Side-chain swaps in a nanobody directed at a bacterial PAS domain protein

The target was a PAS domain-containing protein from an unclassified member of the Gemmatimonadota, and the sequence used may represent only one domain of it. The site lay on its N-terminal segment and neighbouring strands and loops, where aliphatic side chains were interspersed with a few acidic ones. The binder was a nanobody of 124 residues.

Target sequence: MAAEIVASLADAVVVTGTDRRVLTANRAAAELFGRPLDDLPGTAIDDVVASSEREHVAERERRAFQGEEQHYETKVVRANGEERVVAVSTTPLVLEGELLGAVATLRDITPQPVRVGVRCDRDARRERPLHHLQPRRRDHLGVPPRGAGGPVVRADAPR

Starting nanobody: EVQLVESGGGLVQPGGSLRLSCAASGRTDDIFWKGWYRQAPGKGRELVAGIYTANGNTGYADSVKGRFTISRDNAKNTLYLQMNSLRPEDTAVYYCAFREVRISGGTISIYDYWGQGTLVTVSS

Predicted complex (target, then binder):
């Protein structure tokens, strides 16, 4: 059985178990948090959330574990103590009716310095909406009993 | 690429005990969760117990709490289910399952690996 979430290659992705600890993450998440990728599994979510935001994020995760998609902004803290502002989309991870955790995509939206001395107002609009993560309906592949232990279901990998 | 083989099932009287084993072979580096399911005749498959690989946290179905214990031996790549105080309603084929999560590009994929099952019959 496979669940499919589509995200930009640039987005940080964190998969969290119901115990609010990281199950896995991609390289963009490691770069966002300033931590080695191999150190992320097992990390408590509160360790990467700014202390002022921990109650807010915990509430959002509670709702995600009840099956609700969440979209919000928050602050994360990097290993060196630097805070970053992120837009978060959280999708419940459900396999055949069983809640396994949640998938979060994070986009760094920390304000950037304004360029001084440049007065170019080219008709540049806000960047296109970057990643409304649109979780597809989860058509979990069946979880049939397998023969001799081999995987029967090939990943219908969403790529 | 992961193969799972269950063993330890059999016929047992109510109140008895059995220990199920699930031997894993192949590459298990990305397995984040291991567990046991069961399927009674004519019924759907249900989760019995699970364990998270990273921190060892366990969970149990209400119907087996206090009677069943999930455990693992990482050196032998083996998952266990100790079943005590067995009841006729525990009669089922028991399956072990491992779950893998992969992130490749912008795609998150979860794969299940399953054994062929081992029959447990609790009969007076």

Residues were numbered sequentially along each chain, not by an antibody convention. All complexes were computed, and every effect on binding was inferred from those models rather than measured.

In the starting model, CDR3 supplied much of the interface. Its Val101, Ile103, Ile108 and Ile110 lay against the target, Gly106 formed a backbone hydrogen bond with target Ala7, and Arg99 formed a salt bridge with target Glu98. Binder Phe32 in CDR1 and Tyr52 in CDR2 both met target Leu23, while framework Tyr37 and Arg45 engaged target Glu98 and Glu96, respectively. Each trial was made on the best design so far, termed the template, and compared with it.

The first trial examined Y52L, and the predicted result was a loss of binding relative to the template. The CDR2 tyrosine had rested on target Leu23, whereas the leucine variant could not be placed reliably. Leucine is hydrophobic but lacks the flat ring and hydroxyl, either of which may have mattered here.

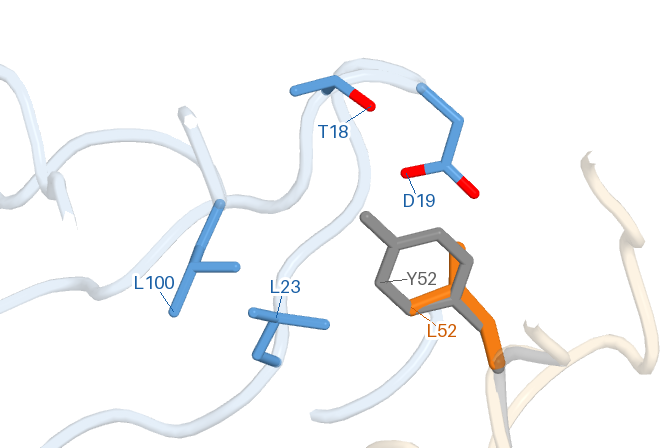
Y52L overlaid on the earlier pose near target Asp19, Leu23 and Leu100, with the old side chain gray, the new one orange and target residues blue. Each close-up shows one of several predicted models, with close polar atoms joined by dashes; the discussion ignores those that don't recur across predictions.

The binder with G105W was predicted to underperform the template. Gly105 in CDR3 had only grazed target Leu9, and with tryptophan there the model settled on no dependable binding mode.

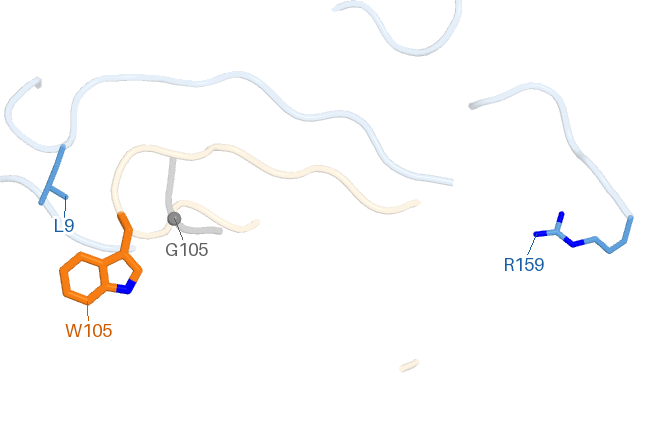
G105W with target Leu9 and Arg159.

Against the target, the G105Y variant also performed worse in the prediction. The slight contact with target Leu9 again gave way to an uncertain complex. Taken together, the two aromatic swaps suggested that this position either lacked room for a ring or needed the backbone freedom of glycine.

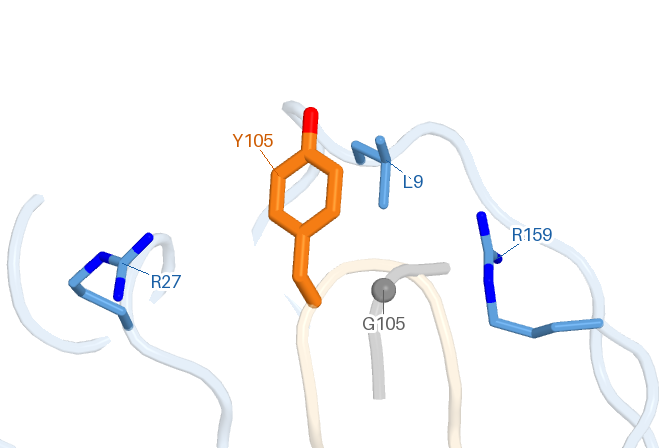
G105Y overlaid on the earlier pose, with target Leu9, Arg27 and Arg159.

Modelling indicated that D112F left the interface about as strong as before. The CDR3 aspartate had lain against target Leu95. In a shifted pose, phenylalanine kept that contact, reached target Leu100 and formed a backbone hydrogen bond with target Met1. These hydrophobic neighbours suited a ring, yet no net advantage emerged, and the template was retained.

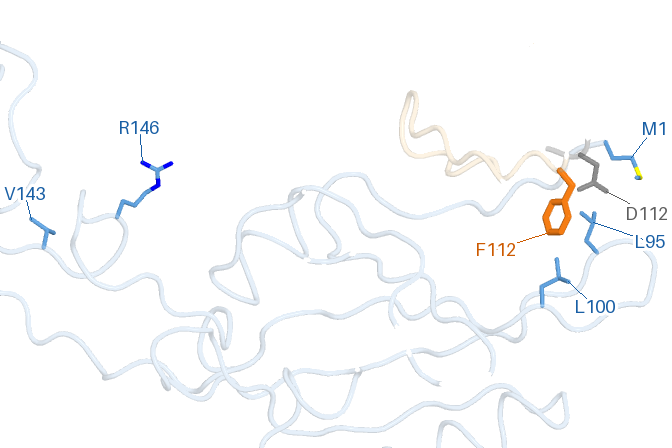
D112F with target Met1, Leu95 and Leu100.

For Y52P/I103A, the computed result was a loss relative to the template. Binder Tyr52 had covered target Leu23, and Ile103 had fitted against target Val13, Thr24, Ala25 and Asn26, but the variant had no trustworthy placement. Both swaps removed packing surface, and proline also restricts the backbone, so neither could be singled out.

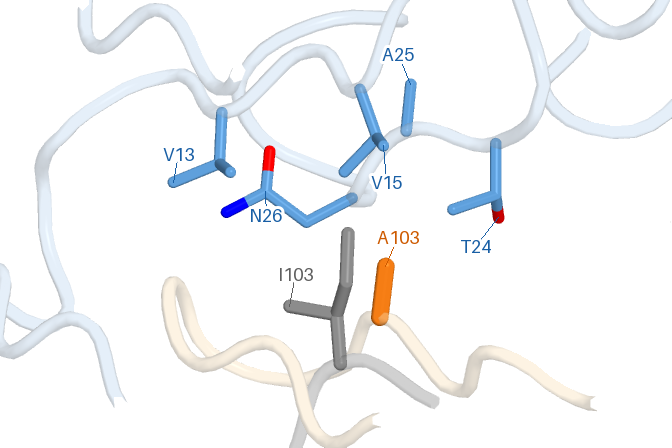
I103A from the paired swap, overlaid on the earlier pose near target Val13, Thr24, Ala25 and Asn26.

The binder carrying I108Y fell short of the template in the model. Ile108 in CDR3 had nestled among target Ile5, Val13 and Val103, and tyrosine left the docking unresolved. A large ring with a polar tip was plausibly a poor match for this aliphatic patch.

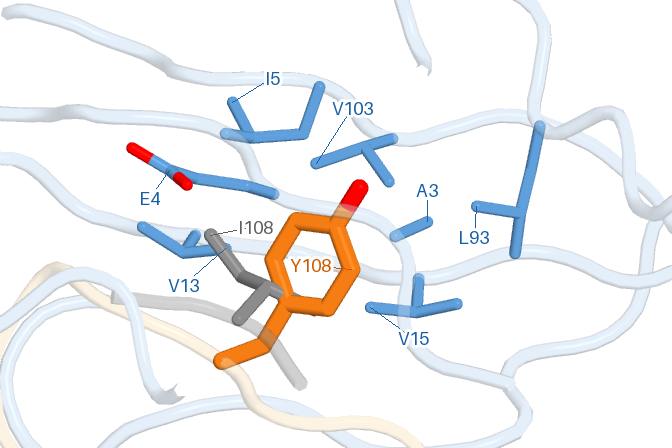
I108Y overlaid on the earlier pose among target Ile5, Val13, Val15 and Val103.

The I108F variant likewise performed worse against the target, as predicted, and no reliable contacts replaced those of the isoleucine. Since phenylalanine has no hydroxyl, the size or shape of the ring seemed a likelier obstacle than polarity alone.

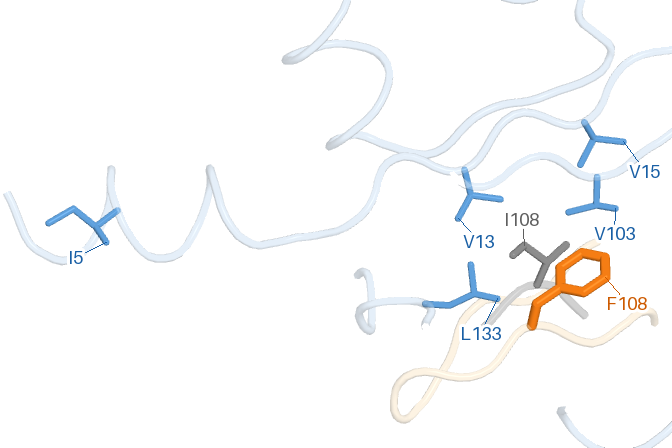
I108F with target Ile5, Val13, Val15 and Val103.

According to the model, Y111H/Y113V weakened the interface. Of these CDR3 tyrosines, Tyr111 had only brushed target Met1, and Tyr113 had made no consistent contact. The variant's position was nevertheless uncertain, a result that such marginal contacts did not explain.

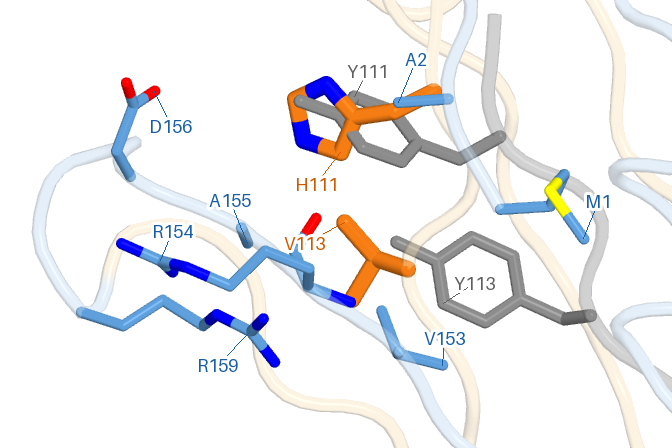
Y111H/Y113V with target Met1, Ala2 and the nearby Val153 to Asp156.

When I108R was examined, predicted binding again declined. The fit against target Ile5, Val13 and Val103 was not replaced by any credible arrangement. Arginine is long and charged, and burying it among those side chains would probably have been costly.

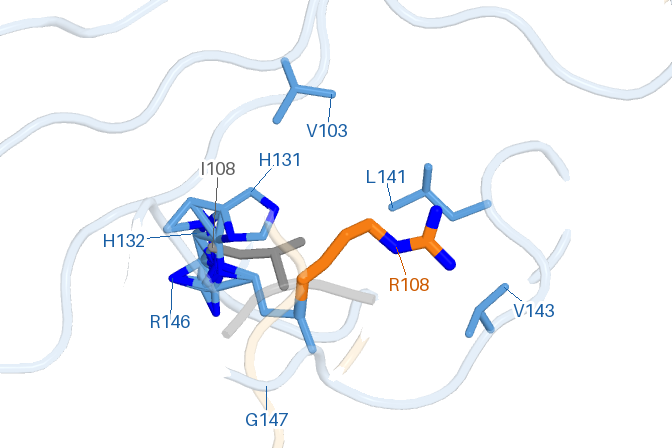
I108R with target Val103, His131, His132 and Leu141.

The binder with S104R was predicted to outbind the template. Neither serine nor arginine at this CDR3 position contacted the target consistently. The pose shifted, however, bringing binder Asp112 against target Met1 and also near the like charge of target Glu96. Any benefit was apparently indirect, and the contacts did not reveal its cause. This variant became the template.

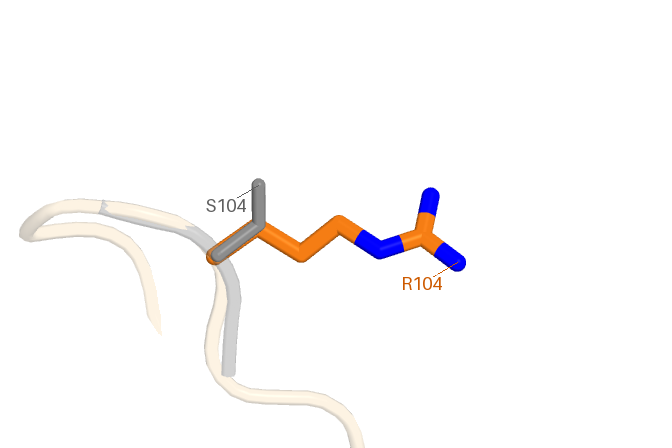
S104R, with no target residue close enough to be drawn.

Against the target, G106S/Y111S performed better than the template in the prediction. Binder Ser106 preserved the backbone hydrogen bond with target Ala7 and added contact with target Leu9. Ser111 lay against target Ala2, as the tyrosine had in the template, and binder Ile110 gained contact with target Ala3. Small side chains may have let CDR3 sit closer to the target's N-terminal strand, although the two contributions could not be separated. Both swaps were carried forward.

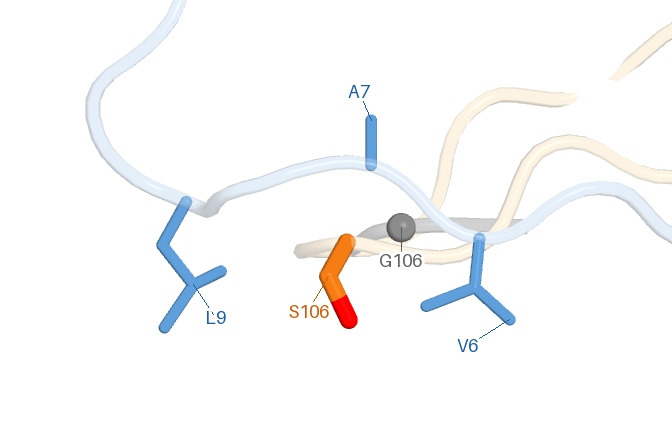
G106S from the paired swap, with target Val6, Ala7 and Leu9.

The model indicated that V101G/S106Y greatly weakened the interface. Binder Val101 had rested on target Val15 and Thr24, and Ser106 had engaged target Ala7 and Leu9. The variant yielded no convincing complex. Either the removal of the valine side chain or the crowding of a backbone hydrogen bond by tyrosine could have been responsible.

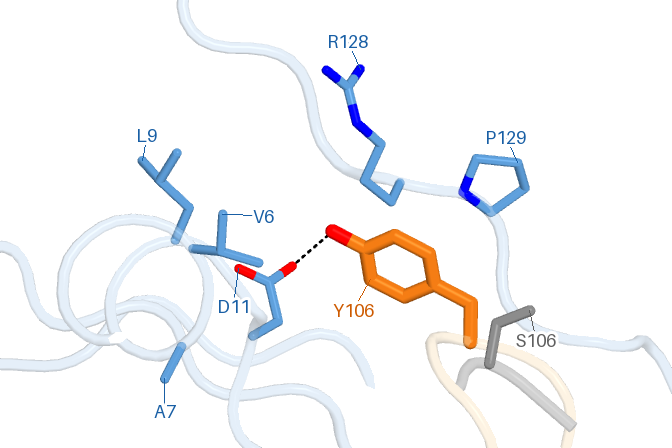
S106Y from the paired swap, with target Val6, Ala7, Leu9 and Asp11.

For R99K/I108L, the predicted result was a large loss. Binder Arg99 by then lay against target Leu100 without its original salt bridge, and lysine kept that contact while restoring the bridge to target Glu98. Leu108 retained the backbone hydrogen bond and packing with target Ile5, but exchanged target Val13 and Val103 for Val15. As the pose moved, binder Ile110 lost target Ala3 and Leu100, and Asp112 lost a hydrogen bond to the backbone of target Met1. The salt bridge evidently did not compensate, though neither swap was isolated.

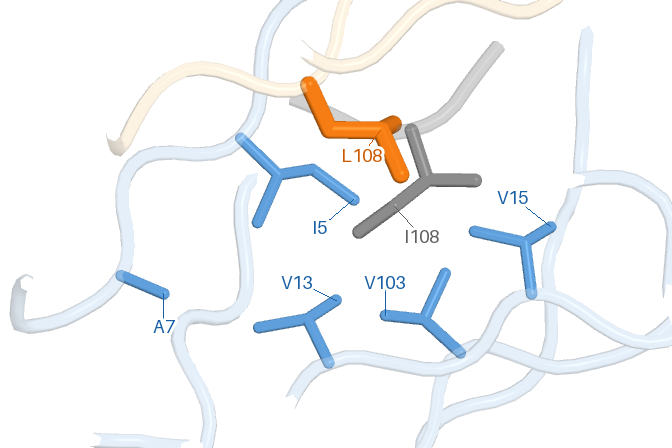
I108L from the paired swap, with target Ile5, Val13, Val15 and Val103.

The binder with A54W/I103Y was predicted to underperform the template by a wide margin. Ala54 in CDR2 had touched target Pro41, while Ile103 had occupied its place by target Val13 and Thr24 to Asn26. With both enlarged, the binding mode was indeterminate, perhaps because one or both rings could not be accommodated.

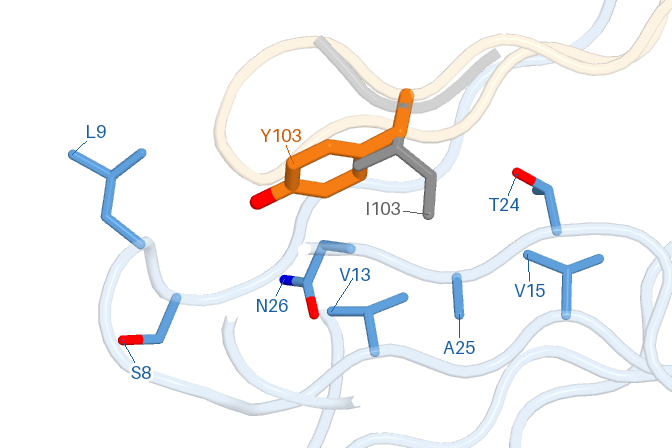
I103Y from the paired swap, overlaid on the earlier pose near target Val13, Thr24, Ala25 and Asn26.

The I108V variant performed on par with the template in the model. Valine kept the backbone hydrogen bond with target Ile5 and the packing against Ile5 and Val103, while trading target Val13 for Val15. The pose shifted, and binder Ser106 gained a further hydrogen bond to the backbone of target Ala7. Valine shares the compact, beta-branched shape of isoleucine, which favours extended backbones and may explain why it was tolerated where the rings and arginine were not. The template kept Ile108.

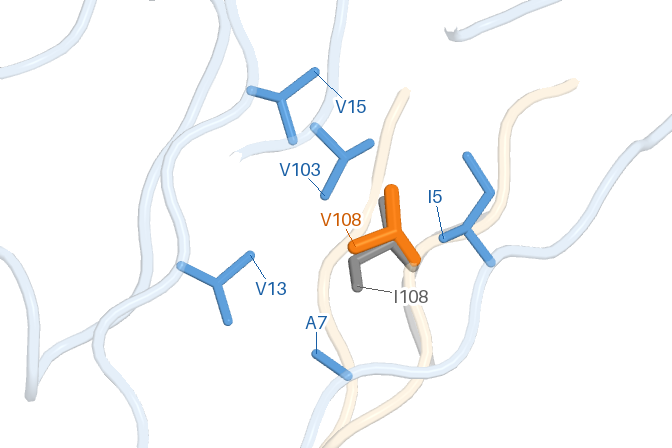
I108V with target Ile5, Val13, Val15 and Val103.

Modelling suggested that V101L/I103T weakened the interface severely. The original CDR3 residues had covered adjoining surface around target Val13, Val15 and Thr24, and the variant could not be docked with any certainty. Leucine added bulk while threonine reduced it and introduced polarity, and either could have spoiled the fit.

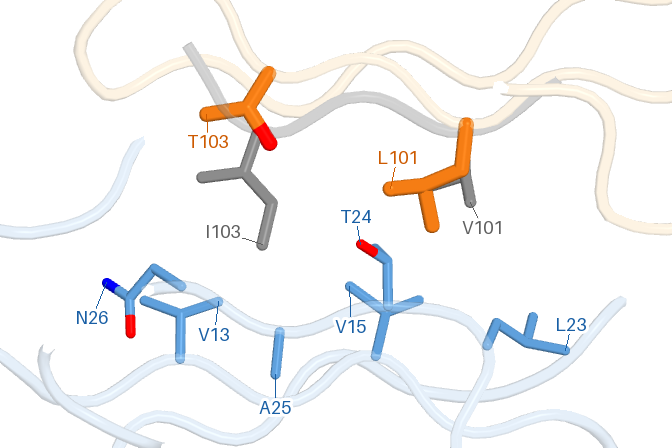
V101L/I103T overlaid on the earlier pose, with target Val13, Val15, Leu23 and Thr24.

When R99L was examined, the result was a large predicted gain over the template. Arginine had lain against target Leu100, whereas leucine only skimmed target Leu93 and Leu100. The larger changes came elsewhere as the pose shifted. In CDR1, Phe32 gained target Val15 and Leu93, and Trp33 gained target Leu95. Contacts of binder Tyr52 with target Asp19, Ala54 with target Pro41, and Val101 with target Thr24 were lost. Removing a long, charged side chain probably allowed the CDR1 rings to settle onto the hydrophobic surface. The variant became the template.

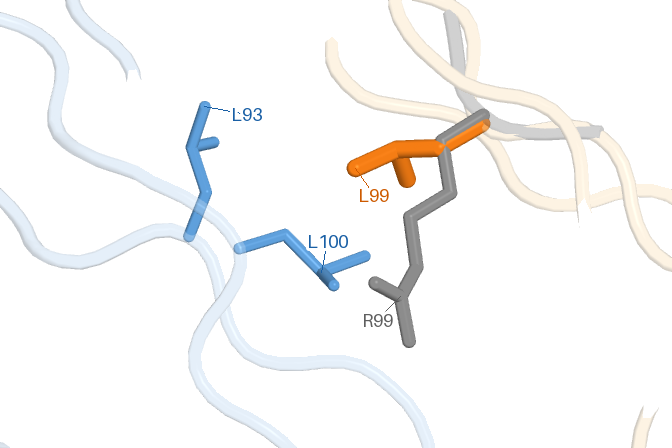
R99L with target Leu93 and Leu100, the old binder overlaid on the new pose.

The binder with Y52S/S111Q fell far below the template in predicted binding. Tyr52 had spanned target Gly17, Leu23 and Leu100 and hydrogen-bonded to the Leu100 backbone, but serine scarcely reached Leu23. Gln111, like Ser111, lay only loosely by target Met1 and Ala2. Binder Asn55 gained a hydrogen bond to target Asp19, and Ile103 gained target Ala25. However, binder Phe32, Val101 and Ile110 lost target Val15, Leu93 and Ile5, respectively. The contacts pointed to the missing tyrosine, consistent with Y52L, although the pairing left this unproven.

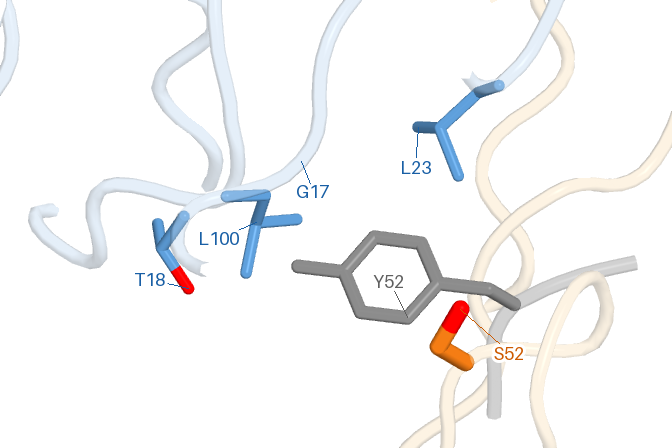
Y52S from the paired swap, with target Gly17, Thr18, Leu23 and Leu100.

The best design overall was therefore R99L/S104R/G106S/Y111S. It was predicted to bind far better than the starting nanobody, and its interface was modelled with confidence.

Final nanobody: EVQLVESGGGLVQPGGSLRLSCAASGRTDDIFWKGWYRQAPGKGRELVAGIYTANGNTGYADSVKGRFTISRDNAKNTLYLQMNSLRPEDTAVYYCAFLEVRIRGSTISISDYWGQGTLVTVSS

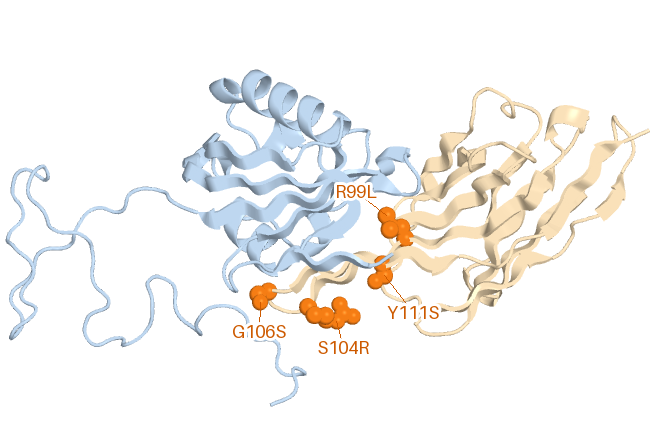
The whole final complex, with the target pale blue, the binder pale orange and the side chains that differ from the start as orange spheres.

The predictions favoured a binder that paired with the target's N-terminal segment and covered the adjacent hydrophobic surface. Binder residues 106, 108, 110 and 112 made backbone hydrogen bonds with target Ala7, Ile5, Ala3 and Met1, respectively. Position 108 called for a compact, beta-branched side chain, isoleucine or valine, facing target Ile5 and Val103. Serines at 106 and 111 were favoured as a pair, while 112 accepted aspartate or phenylalanine. Aromatic Phe32, Trp33 and Tyr52 together covered target Val15, Leu23, Leu93, Leu95 and Leu100, with framework Tyr37 and Trp114 also meeting Leu95. Leucine was preferred to arginine at 99, and Arg104 helped for reasons the contacts left open.

The models argued against rings at binder positions 105 and 108, arginine at 108, and replacement of Tyr52. Val101 and Ile103 also seemed best retained, although they were only changed in paired swaps. Overall, the predictions favoured close hydrophobic packing and intact backbone pairing over a salt bridge from position 99 to target Glu98.